# A nanobody against a DUF1934 protein

The site on this DUF1934 domain-containing protein from Bacillaceae posed a mixed chemical problem. Its strands presented aliphatic and aromatic side chains among charged and polar ones, so a binder had to cover greasy surface without stripping polar groups of water and leaving them unpaired. All structures and binding outcomes here were computed, not measured.

Target sequence: MAQPLKKSVHVRLKSTICHPNVEKETFDIETTGELTLKGNQSYLVYEEVQDEKIVRTTVKLGGKSALILRSGGVKMRLPFESGELQTGSYDTDYGTLMITTNTTHLHFEDGYFHVEYELLINDEVAGTYTLELIYTEAD

Starting nanobody: QLQLVESGGGLVQAGGSLRLSCTASGSTILMGWFRQGPGKEREFVAVIYSSSGSTYYVDSVKGRFTISRDNAKNTLYLQMNSLKSEDTAVYYCAALGYGYPLKTYWGKGTRVTVSS

Backbone model:
Amino acid sequence: MAQPLKKSVHVRLKSTICHPNVEKETFDIETTGELTLKGNQSYLVYEEVQDEKIVRTTVKLGGKSALILRSGGVKMRLPFESGELQTGSYDTDYGTLMITTNTTHLHFEDGYFHVEYELLINDEVAGTYTLELIYTEAD
Amino acid sequence: QLQLVESGGGLVQAGGSLRLSCTASGSTILMGWFRQGPGKEREFVAVIYSSSGSTYYVDSVKGRFTISRDNAKNTLYLQMNSLKSEDTAVYYCAALGYGYPLKTYWGKGTRVTVSS
Repeated sequence: MAQPLKKSVHVRLKSTICHPNVEKETFDIETTGELTLKGNQSYLVYEEVQDEKIVRTTVKLGGKSALILRSGGVKMRLPFESGELQTGSYDTDYGTLMITTNTTHLHFEDGYFHVEYELLINDEVAGTYTLELIYTEAD
Repeated sequence: QLQLVESGGGLVQAGGSLRLSCTASGSTILMGWFRQGPGKEREFVAVIYSSSGSTYYVDSVKGRFTISRDNAKNTLYLQMNSLKSEDTAVYYCAALGYGYPLKTYWGKGTRVTVSS
């Protein structure tokens, strides 16, 4: 029985939102987190502050798919699988909205995660997104 | 920062009508109205999706209130007909904006008072 391998990591997150009716937005965030390796699965956990609230983000990688979970100041479930529409959720003041991802590129390897997708919220197109995570062992 | 400015509130007799307006400073995924009556929690009233134009209403206003949007003016409307005393509230425009992270933006509210 193998125990999960846990290690501290530096995390760099780059996110781009591209939509014809919205000026392109790019986010570049650096933080620290914890990487857990368990079997074929990788779990990256980090925290950030949004609107003076702590948001805990878990990125689950394995097989042909990825999942981003956020909790705390934001609550959402954002699933990805290349070539497949996936259904998640996003809690808002309007209630829990169904979100759908149309993943057009999904790639991950040791220390790297890259996804490109179209996001639909209650079947409304919200835009096209690129998300890149680079995570390296902290010395 | 998305900004929302409401107008159109006022005093009206029961059975009367009012139209609320809300102008948004930028693009939105959806826009809608919430209201807060005296001593009550804020409640959902109606929403319209910016792209499809799909609408949803709380049951208590269905058939009396109509939400609509003028995309060219980036302006949301709430036509309120057959007003009742229980419709008395501060009405807040709200929008789900694009960006990372997605965020709900709120106006400052406009007061509607329905007298008997």

Numbering runs sequentially along each chain and follows no antibody scheme. Each step was made on the best design so far, called the parent, and compared with it.

## CDR1, CDR3 and the surface around target H19

The first step modelled S27->A, which appeared to leave binding unaffected. In CDR1, the binder's serine had only grazed target N21 and V22, and alanine similarly brushed target H19 and V22. The hydroxyl seemed to contribute little at this margin, and the starting design remained the parent.

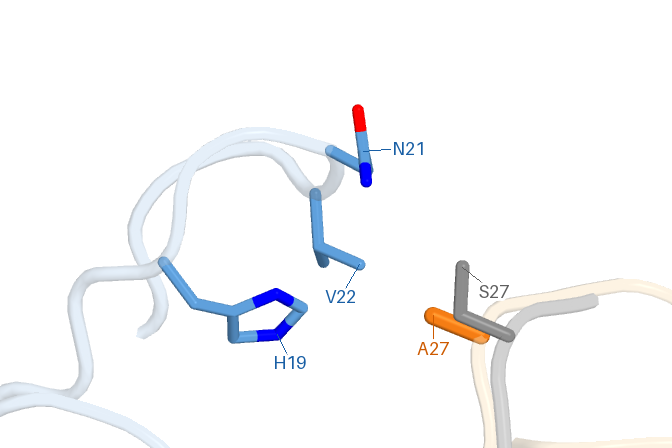
S27->A is shown with the old side chain in gray, the new one in orange, and target H19, N21 and V22 in blue. In every panel, a dashed line is a polar contact in that particular model; the description keeps to bonds found in a majority of the models.

The binder was next changed by Y98->R, and a large gain in predicted binding followed. This CDR3 tyrosine had rested against target H19 and A126. Arginine kept both contacts, reached target I17, and hydrogen-bonded to target H19 and the backbone of V125 and A126, while its own backbone bonded to target Y129. Nearby, binder L96, Y100 and L102 gained contacts with target Y90, E48 and M76, respectively. A flexible side chain with several hydrogen-bond donors probably suited the available backbone carbonyls better than a rigid ring did. The variant became the parent.

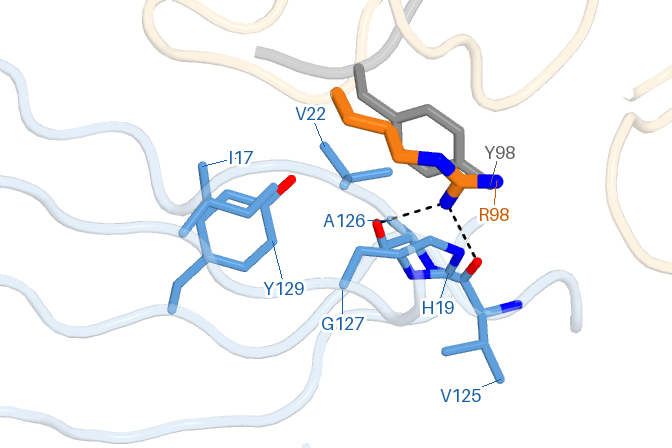
Y98->R is shown with target I17, H19, V125, A126 and Y129.

## Around target Y90 and I121

The T104->D variant was predicted to associate about as readily as the parent. Threonine, late in CDR3, had skimmed target Y90, T92 and D93, whereas aspartate formed side-chain and backbone hydrogen bonds to Y90. Binder Y100 and P101 gained packing, but binder G32, F44 and V47 lost their contacts with target Y94. The gains and losses may have cancelled, and the substitution was not kept.

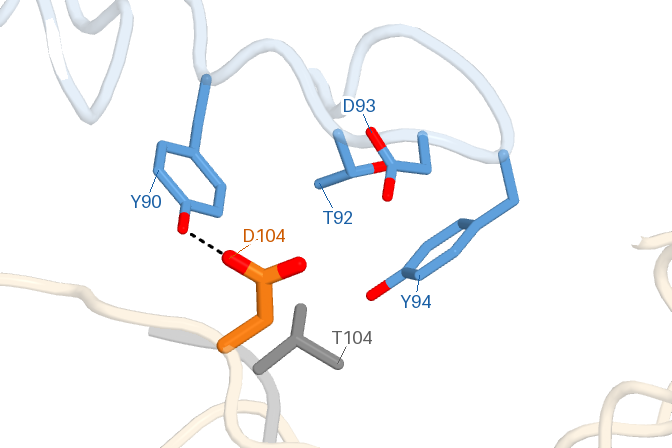
T104->D is shown with target Y90, T92, D93 and Y94.

All told, the I29->Y variant was predicted to bind far more weakly. The CDR1 isoleucine had fitted against target I121 and A126. Tyrosine retained these contacts, touched target E124 and bonded to the I121 backbone, but binder S27, S51 and Y100 lost contacts with target V22, E124 and S15. The bulkier ring may have shifted the binder's seating, so isoleucine stayed.

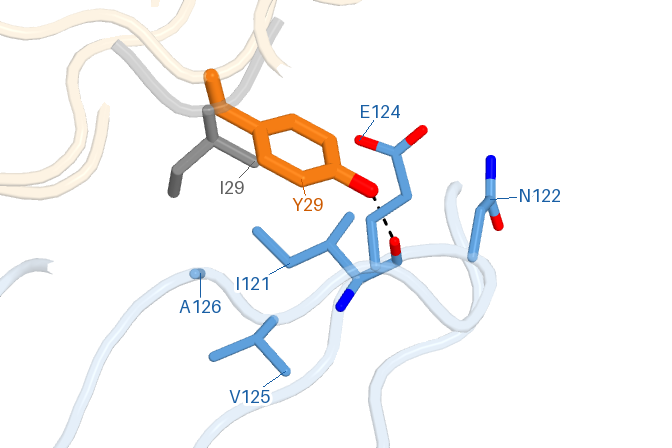
I29->Y is shown with target I121, E124 and A126.

According to the model, T104->P likely diminished binding severely. Threonine had made only glancing contact around target Y90, and the proline variant could not be placed reliably, leaving no contacts to interpret. Since aspartate had been tolerated, proline's constrained backbone and missing amide hydrogen were plausible causes. The parent was retained.

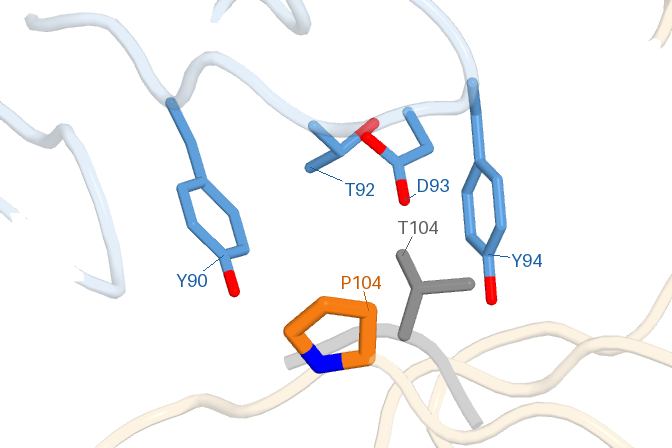
T104->P is shown with target Y90, T92, D93 and Y94.

## The strand face and the target's Y94 loop

The predicted consequence of Y100->R was weakened binding. In the middle of CDR3, tyrosine had lain against target L13, S15, F27 and E48, with a hydrogen bond to E48. Arginine formed a salt bridge with E48, touched target I17 and F27, and made a backbone bond to target E25. It gave up L13 and S15, however, and binder R98 and L102 lost contacts with target Y129 and M76. A charge pair apparently could not replace a ring on this partly hydrophobic patch, and tyrosine stayed.

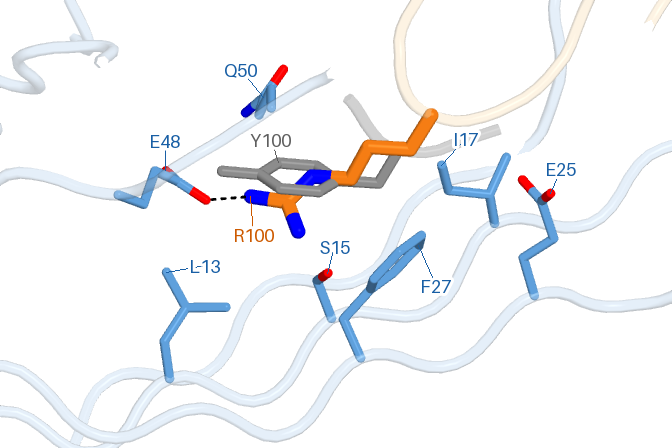
Y100->R is shown with target L13, S15, I17, E25, F27 and E48.

The next step modelled A94->K, which appeared to impair binding. At the base of CDR3, alanine had packed against target Y94 and bonded to it through the backbone. Lysine preserved both interactions and added a salt bridge to target D93. Meanwhile, the bridge from binder K103 to target D51 disappeared, as did the bond from binder Y100 to target E48. Accommodating the long side chain may have rearranged CDR3, and the substitution was dropped.

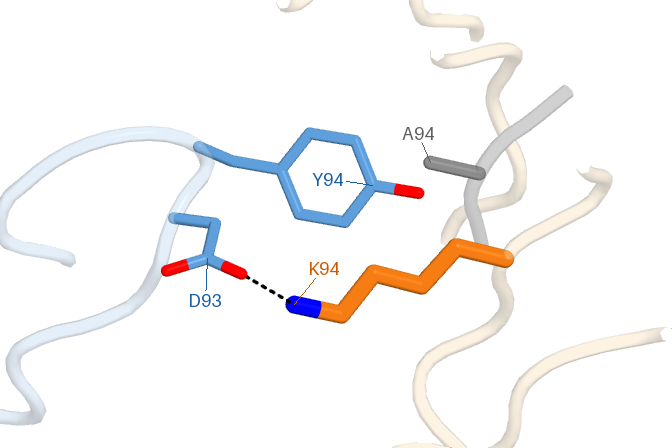
A94->K is shown with target D93 and Y94.

## The polar patches at target E124 and D51

The binder was changed by Y49->N, and predicted binding fell. At the start of CDR2, tyrosine had covered target N122 and E124 and hydrogen-bonded to N122. Asparagine offered only a hydrogen bond to E124, while binder S51 and S52 lost their backbone bonds to that residue. The ring probably helped hold CDR2 against the target, and it was retained.

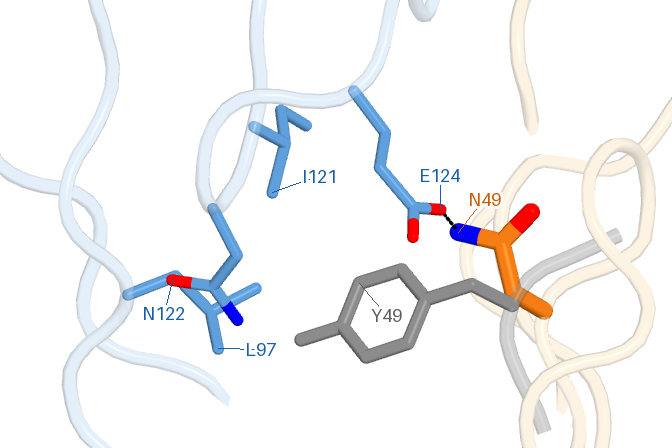
Y49->N is shown with target I121, N122 and E124.

The K103->T variant was expected to associate less readily than the parent. The CDR3 lysine had formed a salt bridge with target D51 and a backbone hydrogen bond to target Y90. Threonine exchanged these for a bond to target Q50, and binder S27 and S51 also lost contacts. Any of these losses could have contributed, so the cost could not be assigned to charge alone. Lysine stayed.

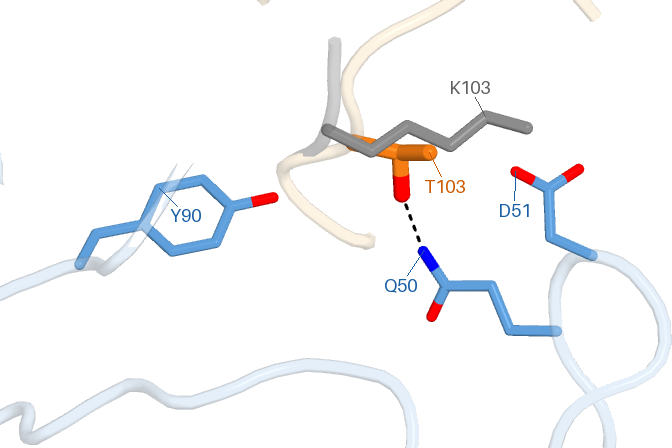
K103->T is shown with target Q50, D51 and Y90.

Overall, the S50->V variant was predicted to bind much as the parent did. This CDR2 serine had scarcely reached target E124, and valine made no consistent target contact. The hydroxyl therefore seemed dispensable, but valine offered no advantage and was not adopted.

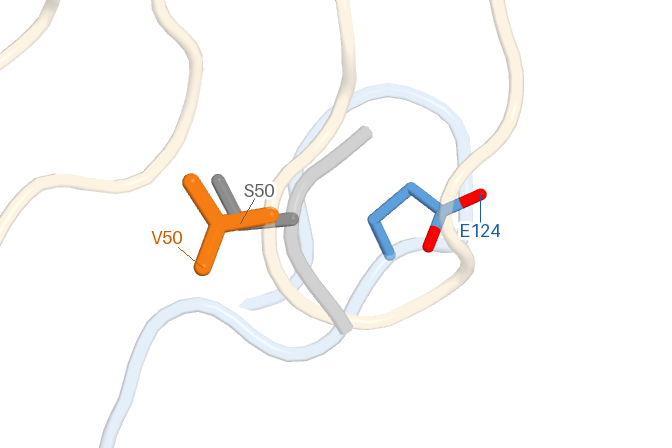
S50->V is shown with target E124.

## CDR3 and CDR2 along the target strands

The model indicated that Y100->E likely reduced binding sharply. Glutamate still touched target S15 and F27 and formed a salt bridge with target R70, but lacked tyrosine's contacts with target L13 and E48. Both charges had now found a partner here and still fared worse, suggesting that aromatic packing mattered more. Repulsion from target E48 may have added to glutamate's penalty. The parent was unchanged.

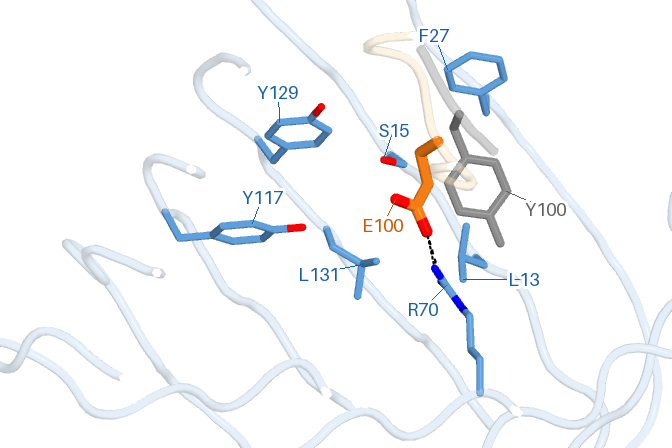
Y100->E is shown with target L13, S15, F27 and R70.

The computed consequence of S51->Y was weaker binding. The CDR2 serine had hydrogen-bonded to target E124 through both side chain and backbone. Tyrosine kept the backbone bond but replaced the other with packing. A bulky ring was probably a poor exchange for a short polar contact beside this carboxylate, and it was discarded.

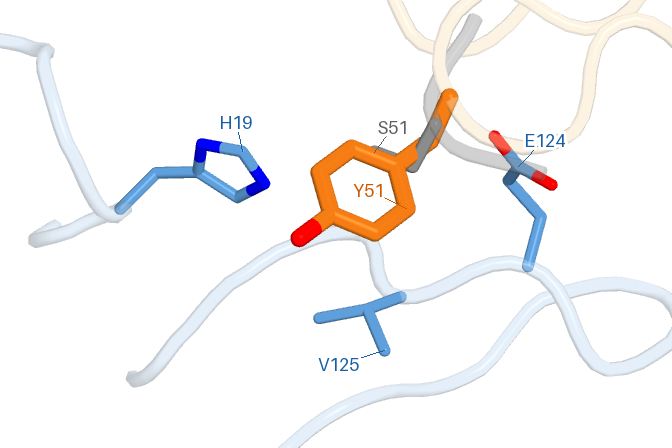
S51->Y is shown with target H19, E124 and V125.

The following step modelled L96->P, which appeared to impair binding greatly. The CDR3 leucine had leaned on target Y90, whereas the proline variant yielded no trustworthy bound arrangement. Proline may have distorted the loop, though there were no reliable contacts to confirm this. Leucine was kept.

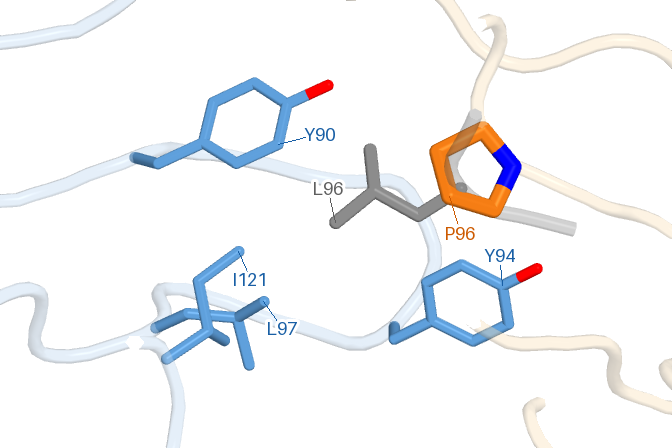
L96->P is shown with target Y90, Y94, L97 and I121.

## CDR2 and the target's N122 turn

The binder was changed by S50->G, and a large loss of predicted binding followed. Serine and glycine both merely grazed target E124, so local contacts did not explain the result. Farther away, binder S27 lost target V22 and binder R98 lost its backbone bond to target Y129. Given that valine had been tolerated, glycine may have made CDR2 too flexible. Serine stayed.

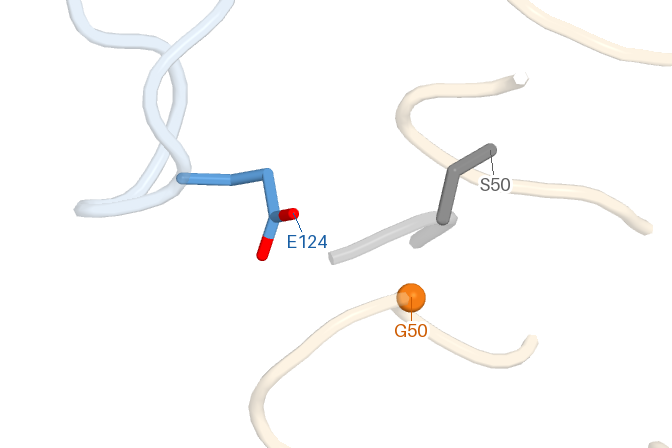
S50->G is shown with target E124.

The S54->R variant was predicted to associate more readily than the parent. The CDR2 serine had made no lasting contact, but arginine reached the backbone of target N122 and hydrogen-bonded to it. Its length probably closed the gap, and its positive charge may have suited the neighbouring target D123 and E124. This variant, carrying R54 and R98, became the parent.

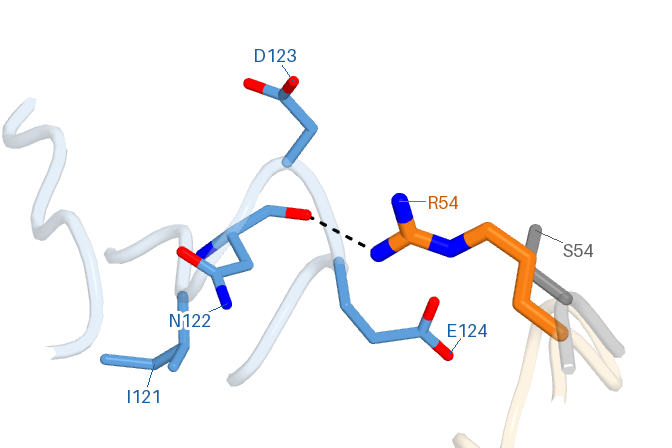
S54->R is shown with target N122, D123 and E124.

Taken together, S51->E and G99->A gave a variant predicted to bind more strongly. Glutamate kept serine's backbone bond to target E124, packed against that residue and added a hydrogen bond to target H19. In CDR3, alanine settled against target E25, where glycine had only brushed I17 and E25. Binder Y100 gained target L78 and L131 but lost its bond to E48, binder P101 traded target Q50 for F27, and binder L96 left target Y90.

The new hydrogen bond and the added hydrophobic packing could each have helped, but neither substitution was tested alone. Both were carried forward in the new parent.

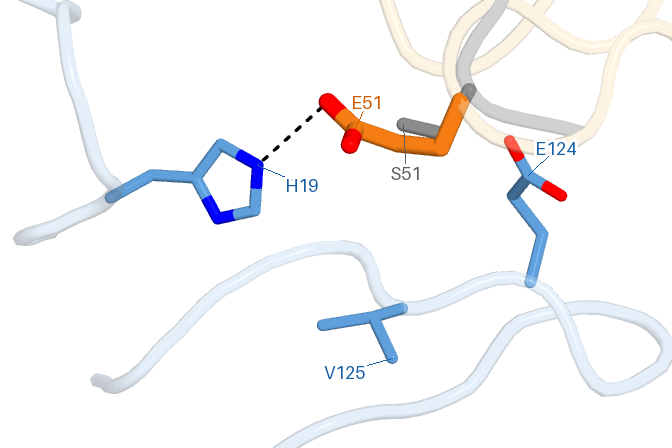
S51->E is shown with target H19, E124 and V125.

## Side chains facing target Q50 and N122

By the model's account, K103->Q likely had little effect on binding. Glutamine kept lysine's packing against target Q50 but lost the salt bridge to target D51, while binder L96 regained target Y90. The bridge thus seemed dispensable in this parent. Threonine's earlier cost may instead have reflected its short, branched shape or the other contacts lost with it. The parent kept lysine.

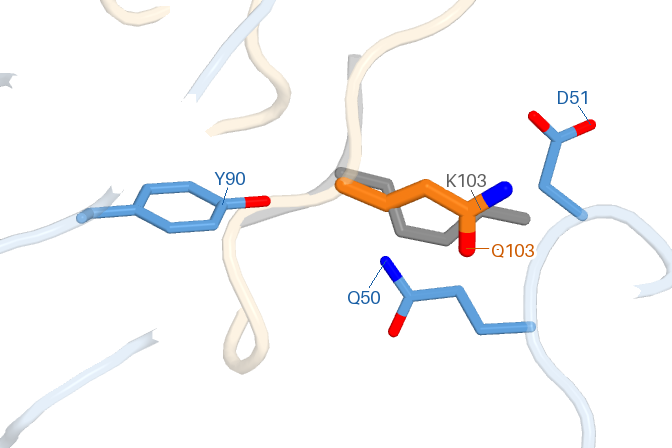
K103->Q is shown with target Q50, D51 and Y90.

The modelled consequence of Y49->T was weakened binding. Threonine still touched target E124 but lost tyrosine's packing and hydrogen bond with target N122. Binder R54 also lost a salt bridge to target E124, and binder Y100 lost target L78. As with asparagine, a small side chain seemed unable to span this patch and support its neighbours, so tyrosine stayed.

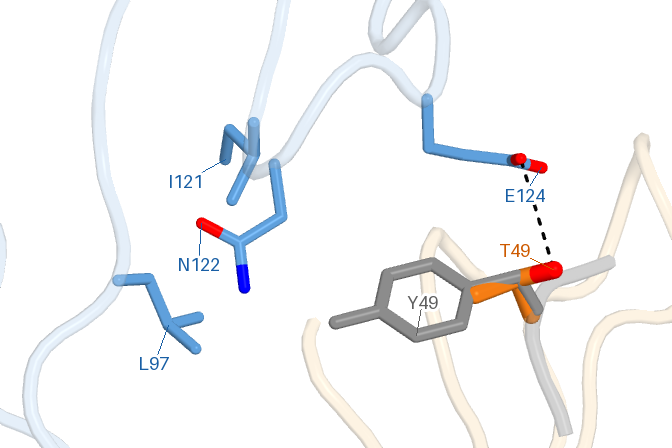
Y49->T is shown with target I121, N122 and E124.

## The whole interface

The best design carried S51->E, S54->R, Y98->R and G99->A. It was predicted to bind far better than the starting nanobody, and its interface was modelled with confidence.

Final sequence: QLQLVESGGGLVQAGGSLRLSCTASGSTILMGWFRQGPGKEREFVAVIYSESGRTYYVDSVKGRFTISRDNAKNTLYLQMNSLKSEDTAVYYCAALGRAYPLKTYWGKGTRVTVSS

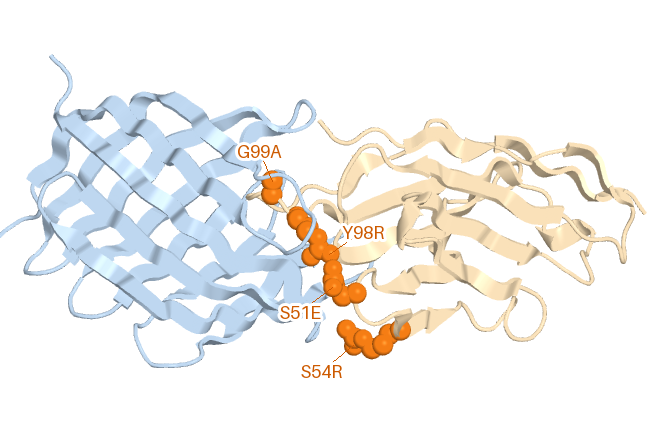
The final complex is shown with the target in pale blue, the binder in pale orange, and side chains that differ from the start as orange spheres.

The predictions favored long hydrogen-bond donors that reached the target's backbone: above all binder R98, at target V125 and A126, and also R54, at target N122. They favored tyrosine at binder position 100, over target L13, F27, L78 and L131, and at 49, across target N122 and E124. Binder E51 and A99 were favored as a pair. Isoleucine suited position 29 and alanine position 94, while 103 accepted a long polar side chain with or without charge. Binder L30, F34, F44 and V47 surrounded target Y94, and binder L102 lay against target M76, Y90 and L119, although these positions were never varied.

The predictions disfavored proline at binder positions 96 and 104, glycine at 50, tyrosine at 29 and 51, and small polar residues at 49. They also disfavored the charged residues tried at 94 and 100, whose new salt bridges came at the expense of contacts already in place.